# Side-chain swaps in a minibinder against YtrA

The target was the bacterial HTH-type transcriptional repressor YtrA.

Target sequence: MQNFNDIPGSDNGSGNGSSSGEGIRHDGSERGGNGSAGSDDAIVFRVDETSDLPIWAQLRNRIAYLIRTGRFKAGDQLPSVRSLAAEARINYNTVAKAYRDLELSGFIVSVRGRGMFVQKNVAASSAEEEAIDALVESCIKQYRARGMAYREVRERMTGIVDELERKAREAEEEKRDYATV

Starting minibinder: PEDPAALAKELFADALDDPDIDEQDLIENFEWARRQYAEDDPEFDAEFRRGFEEILAEFRRRR

Predicted starting complex, target first:
């Protein structure tokens, strides 16, 4: 079955899915506009307990990334603050602060009575993201210089990501065990 | 909720337990929310602010 990545909208111009993808009839929420309703990774946010960043910054960075990479397109509607807070099980004020920062930074706009919408003309990447990409590129070049084929580099990098994810899961389990006592 | 003061308390009370939200953030979140709920309705706005001020006072007392 196709996931979100198989959608023809990878060409950046397709609004085609908006007319057919909106099956939700729940009227009590302004969430779920035409362009964002079908994305399964659009609002997936999990707090990273190993991060030094406060939760509002983690959320802000996640949404900014989704906008810059085109997962959220210009004109897409974000979930309301209350809806996202409930869904992600984080405080209203944390989401409000993230959204406020996104608005001040030019990623979204509040439309009174309608909700929060992705701004147009958002830069595809930030200078910070470009700097991170350059560091990653440098690491990949060093692996190549040591004789690794690109396939082998990919496998090694995947393993590093998997190990970091495992450590984060173990840290979360330790906190849950403490809360249960 | 219909009661604007109760709505403000509902929205802002969780800041009392959030170490990443300081007083400036709380005030700015409130002013940002006013544009969404209250700006063109003076009676609603007054009650919404009253509810918020209760939370702000408690926030200050705890910090």
């Amino acid at each position: 079955m196709q996931n979100f990545n198989d959608i023809p909208g990878s060409d950046n111009g397709s609004g085609n899915g908006s007319s057919s993808g909106e099956g939700i009839r729940h009227d009590g929420s302004e969430r779920g506009g035409n362009g964002s309703a079908g994305s399964d990774d659009a609002i997936v946010f999990r707090v990273d307990e190993t991060s030094d960043l406060p939760i509002w910054a983690q959320l802000r960075n996640r949404i900014a990334y989704l906008i810059r990479t085109g997962r959220f397109k210009a004109g897409d509607q974000l979930p309301s603050v209350r809806s996202l807070a409930a869904e992600a099980r984080i405080n209203y004020n944390t989401v409000a602060k993230a959204y406020r920062d996104l608005e001040l930074s030019g990623f979204i706009v509040s439309v009174r009575g309608r909700g929060m919408f992705v701004q147009k003309n958002v830069a595809a990447s930030s200078a910070e993201e470009e700097a991170i990409d350059a560091l990653v590129e440098s690491c990949i070049k060093q692996y190549r210089a040591r004789g690794m084929a690109y396939r082998e580099v990919r496998e090694r990098m995947t393993g590093i990501v998997d190990e970091l994810e495992r450590k984060a899961r173990e840290a979360e389990e330790e906190k849950r065990d403490y809360a249960t006592v | 909720p219909e009661d604007p003061a109760a709505l403000a308390k509902e929205l802002f009370a969780d800041a009392l337990d959030d170490p990443d939200i300081d007083e400036q953030d709380l005030i700015e979140n409130f002013e940002w929310a006013r544009r969404q709920y209250a700006e063109d309705d003076p009676e609603f706005d007054a009650e919404f602010r009253r509810g918020f001020e209760e939370i702000l006072a408690e926030f200050r007392r705890r910090r």

Every change in binding described here, like every structure, was predicted by a model and not measured.

## Helices 1 and 2 against the target's N91 to R100 stretch

The first mutant swapped N to L at position 29, in the binder's helix 2, and the model judged it less likely to bind than the starting design, the initial baseline. N29 had hydrogen bonded to the target's N93, at side chain and backbone, and to R100, while resting against A96. Leucine lay against A96, K97 and R100 but had no polar group to offer, and the binder's A15 lost touch with N93. Since the two side chains are similar in size, the missing amide was the likely cost.

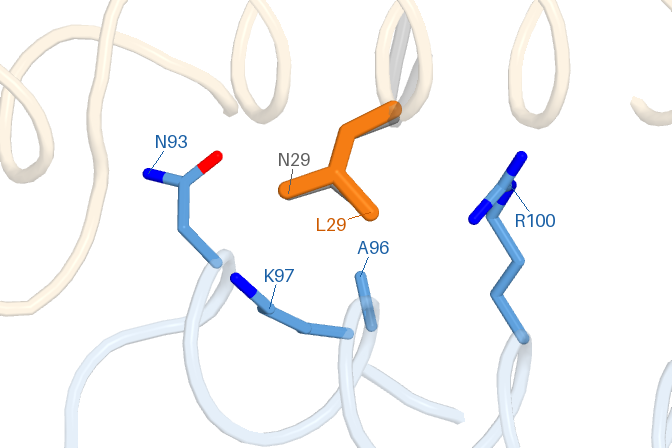
N to L at position 29, with the old side chain in gray, the new one in orange, and target residues N93, A96, K97 and R100 in blue. These views use one predicted model apiece and draw its polar contacts as dashes; the text counts only contacts that most of the models share.

One turn earlier in that helix, D to G at position 25 also lowered the predicted chance of binding. The aspartate had formed salt bridges with the target's K97 and R100, whereas glycine only grazed R100, and the binder's I21 came away from K97. Leaving this basic patch without its acidic partner probably hurt, and glycine also tends to loosen a helix.

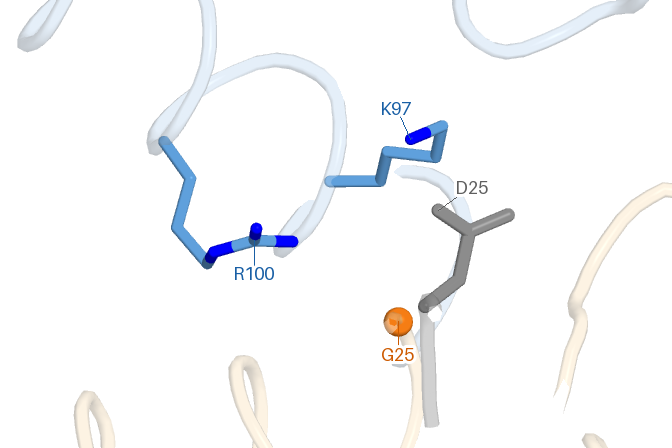
D to G at position 25, beside the target's K97 and R100.

In helix 1, D to T at position 14 left the modelled likelihood of binding about the same. The binder's backbone kept its hydrogen bond to the target's N91, and threonine traded the aspartate's packing on N91 for hydrogen bonds to N91 and N93. That looked like an even exchange between small polar residues, and the baseline kept D14.

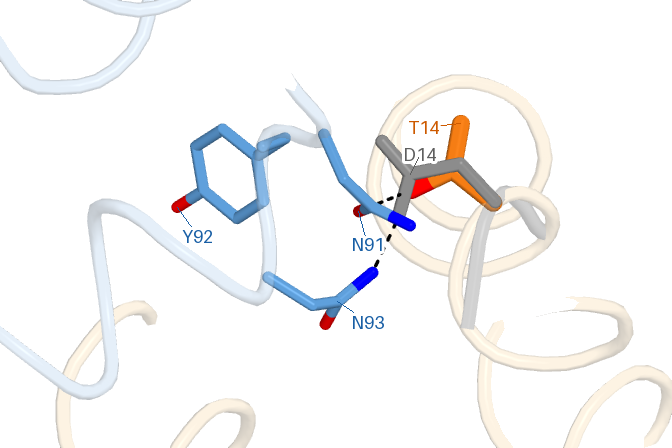
D to T at position 14, with the target's N91, Y92 and N93.

The mutant with D to K at position 25 was far less likely to bind, by the model. It could not be placed on the target with confidence, so there were no new contacts to read. Charge repulsion was a reasonable guess, because lysine put a positive group where aspartate had paired with the target's K97 and R100.

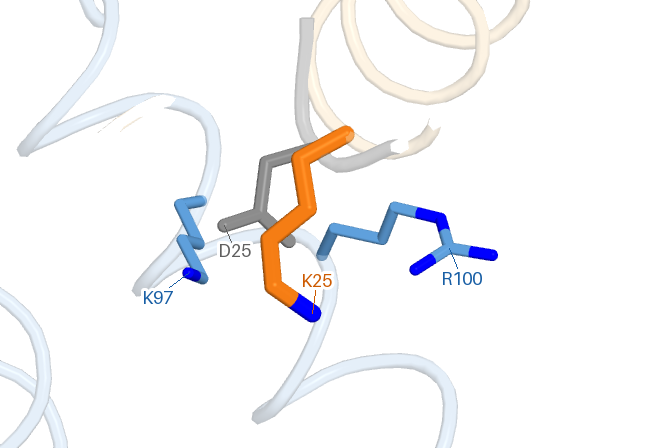
D to K at position 25, with the target's K97 and R100.

Predicted binding also became far less likely with D to Y at position 14. The aspartate had sat against the target's N91, but no reliable complex emerged for tyrosine. Given that threonine was tolerated, losing the charge was an unlikely cause, and the ring may have been too large for a spot where the binder's backbone approached the target closely.

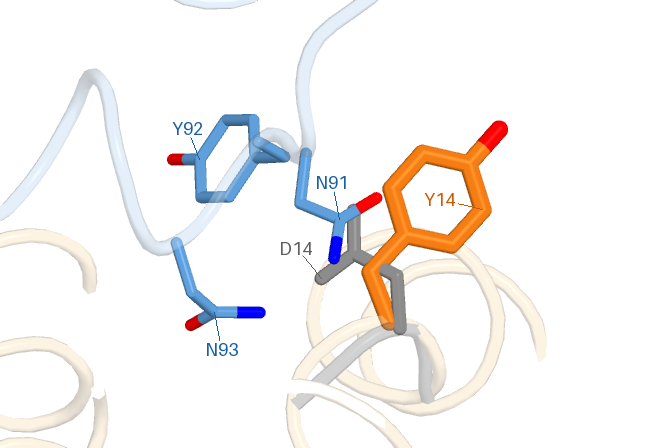
D to Y at position 14, with the mutant laid onto the earlier design's pose near the target's N91, Y92 and N93.

Swapping N to M at position 29 made binding far less likely in the model, which found no convincing arrangement of the two proteins. Like leucine, methionine could not replace the amide's hydrogen bonds to the target's N93 and R100. Its extra length might explain the larger penalty, though there was no dependable structure to check.

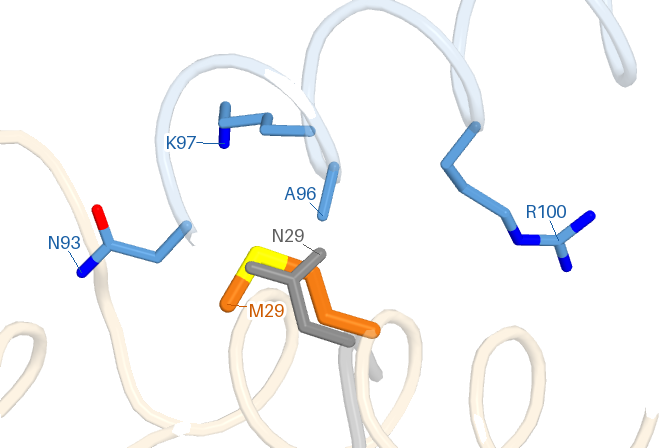
N to M at position 29, among the target's N93, A96, K97 and R100.

## The connecting loop and the helices on either side

In the loop between the binder's first two helices, D to Q at position 20 made little difference to the predicted chance of binding. Glutamine kept the aspartate's contact with the target's P54 and reached the backbone of I55 with a hydrogen bond. Meanwhile, the binder's D18 lost its hydrogen bond to T94 and I21 lost contact with K97. Gain and losses may have cancelled, and the swap was not kept.

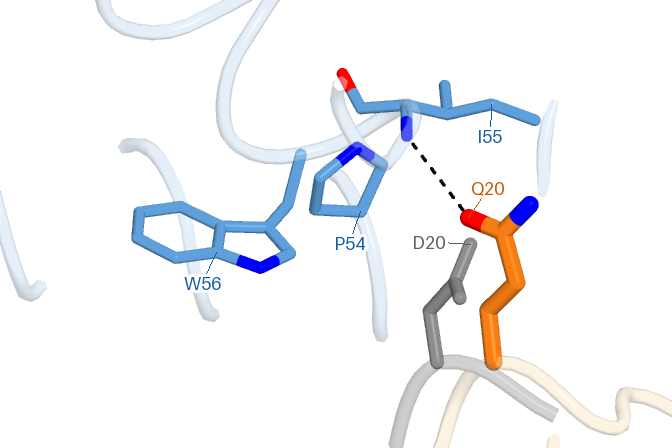
D to Q at position 20, next to the target's P54, I55 and W56.

The model rated D to N at position 25 less likely to bind than the baseline. Asparagine still lay against the target's K97 and hydrogen bonded to it, but the salt bridges to K97 and R100 were gone, as was the contact between the binder's I21 and K97. Because asparagine has nearly the shape of aspartate, this was the cleanest sign that the charge mattered.

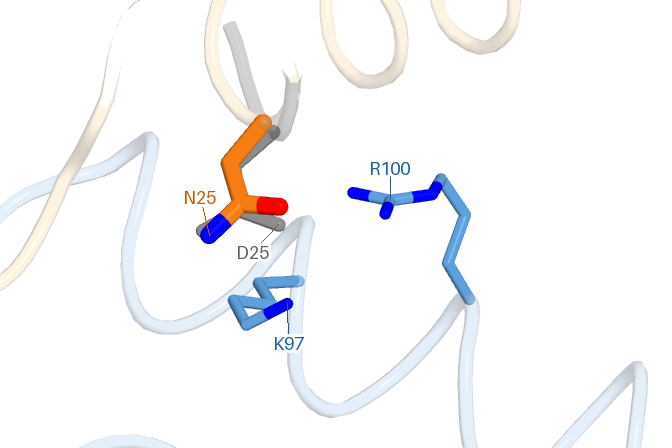
D to N at position 25, facing the target's K97 and R100.

With E to P at position 28, in helix 2, the computed odds of binding hardly moved. Proline still touched the target's R100 but gave up the glutamate's salt bridge to it, and the binder's L11, D14 and A15 lost contacts around N91 and N93. The contacts did not explain why those losses, plus a proline in a helix, cost so little. E28 stayed in the baseline.

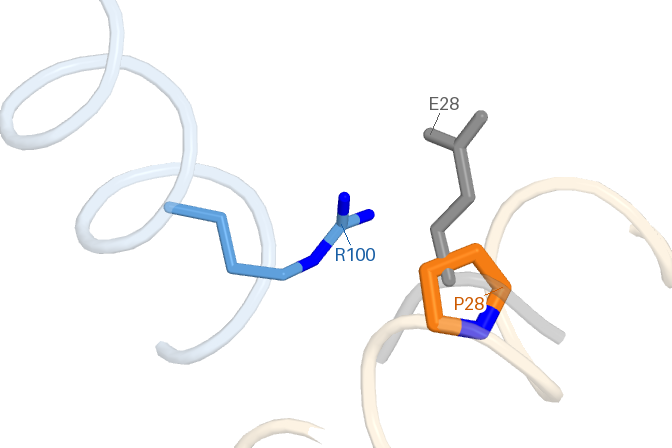
E to P at position 28, with the target's R100.

Further along helix 2, Q to M at position 36 was about as likely to bind as the baseline, by the model. Glutamine's hydrogen bond to the target's S110 gave way to methionine lying across S110, V111, R112 and G115. The added packing apparently just repaid the lost polar contact, and Q36 was retained.

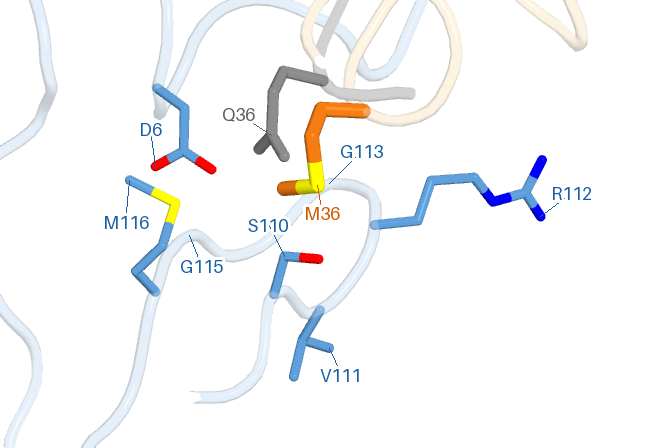
Q to M at position 36, with the old binder laid onto the new pose and the target's D6, S110, V111, R112, G113, G115 and M116 drawn.

Back in helix 1, E to D at position 10 was likewise neutral for predicted binding and was not carried forward. Either acid formed a salt bridge with the target's R82, perhaps because a long, flexible arginine can adjust to a shorter partner.

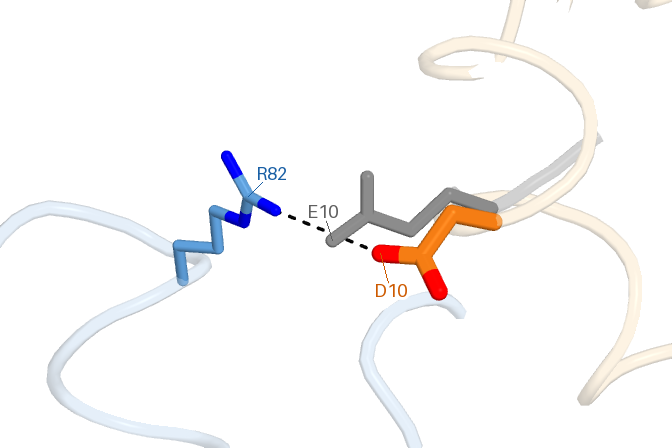
E to D at position 10, with the target's R82.

A to Y at position 15, also in helix 1, gave a mutant that the model found less likely to bind. Alanine's methyl group had rested on the target's N93, while the tyrosine version had no trustworthy placement. A lack of room for the ring was a plausible reason.

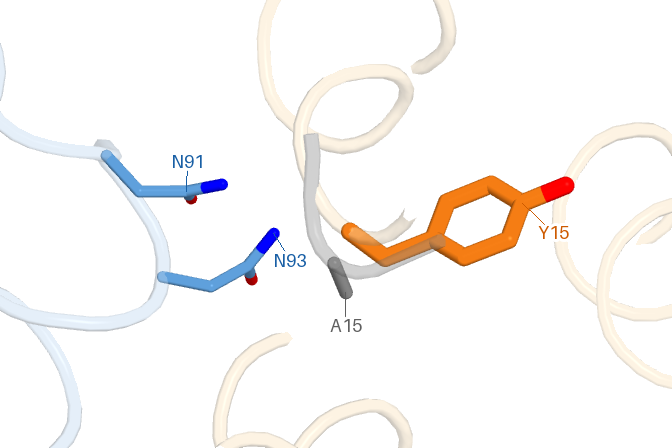
A to Y at position 15, near the target's N91 and N93.

In the loop, D to N at position 18 made the design more likely to bind, by the model. Aspartate had hydrogen bonded to the target's T94. Asparagine kept that bond and also lay against N91 and hydrogen bonded to it, although the binder's R35 lost its salt bridge with E103. An amide can donate hydrogen bonds as well as accept them, which probably suited these neutral polar neighbours better than a carboxylate did. This mutant became the baseline.

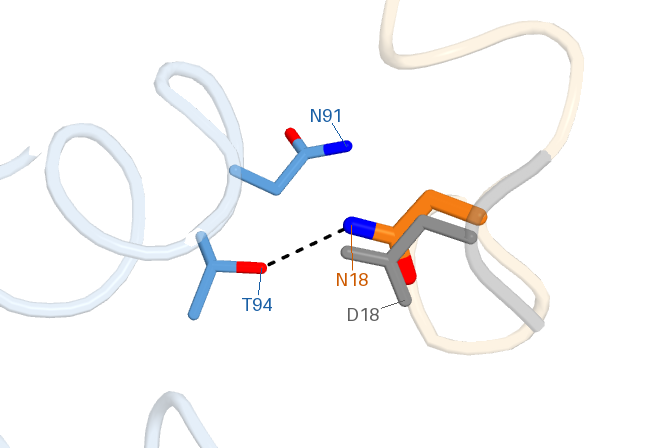
D to N at position 18, with the target's N91 and T94.

On that new baseline, A to H at position 15 sharply reduced the predicted likelihood of binding. Where alanine had fitted against the target's N93, histidine left the model unsure of the whole complex. Together with the tyrosine result, this suggested a space too tight for an aromatic ring.

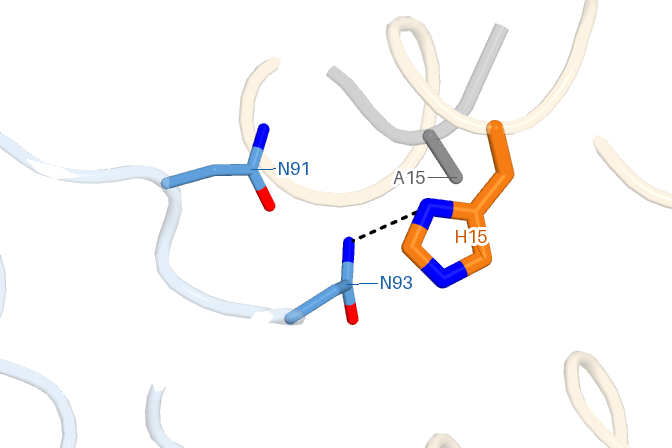
A to H at position 15, near the target's N91 and N93.

The mutant carrying D to E at position 25 came out far less likely to bind in the model. Glutamate kept the packing and salt bridge with the target's K97 but not the bridge to R100, and the binder's L11 and A15 lost their contacts with N93. Losing R100 could hardly be the whole story, since glycine and asparagine had also given up that bridge, with smaller penalties on the earlier baseline. The longer side chain may have shifted the binder enough to disturb helix 1.

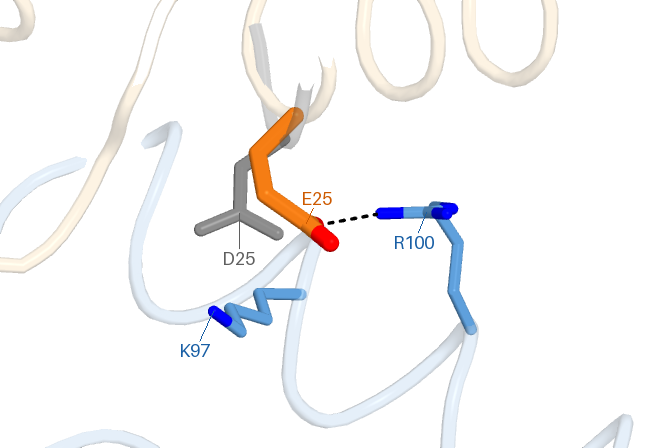
D to E at position 25, beside the target's K97 and R100.

## The target's surfaces around Y99 and P54

W to F at position 32, in helix 2, raised the modelled chance of binding. Tryptophan had nestled among the target's V81, Y99, R100 and M116 and hydrogen bonded to E103. Phenylalanine kept only the contacts with Y99, R100 and M116, but the binder's R35 regained its salt bridge with E103, and the backbone of D20 gained a hydrogen bond to the target's K97. The smaller ring may have let the rest of the binder settle better. F32 joined N18 in the baseline.

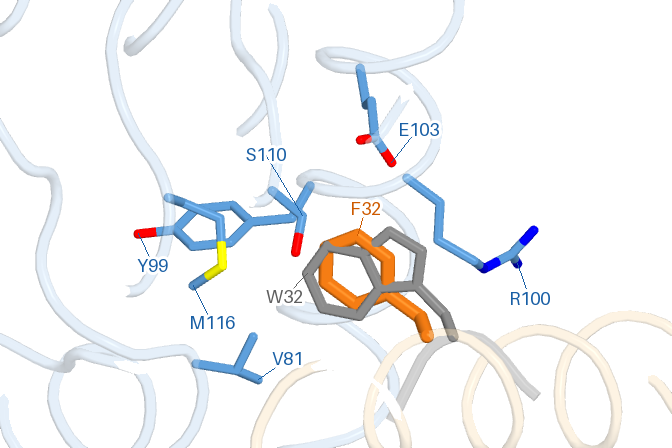
W to F at position 32, among the target's V81, Y99, R100, E103, S110 and M116.

With D to E at position 20, the model again judged binding more likely, and the swap was kept. In the baseline, D20 had engaged the target only through its backbone hydrogen bond to K97. Glutamate preserved this, lay along P54, I55 and W56, and hydrogen bonded to the backbone of I55 and W56. Reach alone seemed insufficient, because the equally long glutamine had been neutral. A carboxylate is a particularly good acceptor for backbone NH groups, which could explain the difference, although glutamine was tried without N18 and F32.

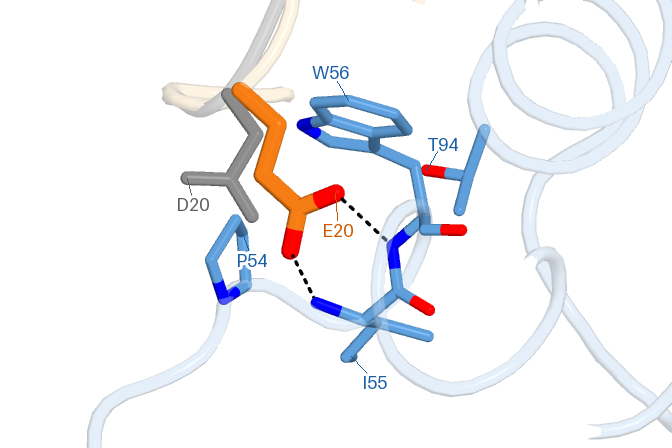
D to E at position 20, with the target's P54, I55, W56 and T94.

## The whole interface

The best design combined D to N at position 18, D to E at position 20 and W to F at position 32. By the model it was far more likely to bind than the start, and its interface was predicted with confidence.

Final minibinder: PEDPAALAKELFADALDNPEIDEQDLIENFEFARRQYAEDDPEFDAEFRRGFEEILAEFRRRR

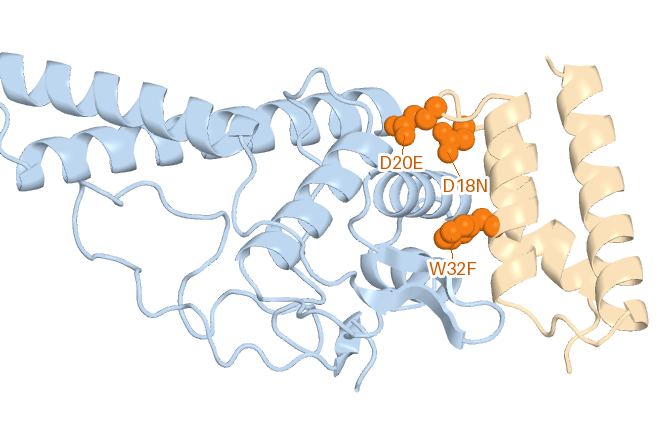
The whole final complex, with the target in pale blue, the binder in pale orange and the side chains that differ from the start as orange spheres.

At the centre of the interface, the predictions favored short polar side chains on binder helix 2: aspartate at position 25 for the target's K97 and R100, and asparagine at 29 for N93 and R100. Phenylalanine at 32 suited the surface around Y99 and M116 better than tryptophan. In the binder's loop, they favored asparagine at 18 for the target's N91 and T94, and glutamate at 20 to reach the backbone of I55 and W56. Helix 1 did best with small residues facing the target's N91 and N93, namely aspartate or threonine at 14 and alanine at 15.

Binder positions 10, 28 and 36 each tolerated the one alternative tried. The predictions argued against aromatic rings at 14 or 15, hydrophobic replacements at 29, and changing either the charge or the length of the aspartate at 25, even to glutamate.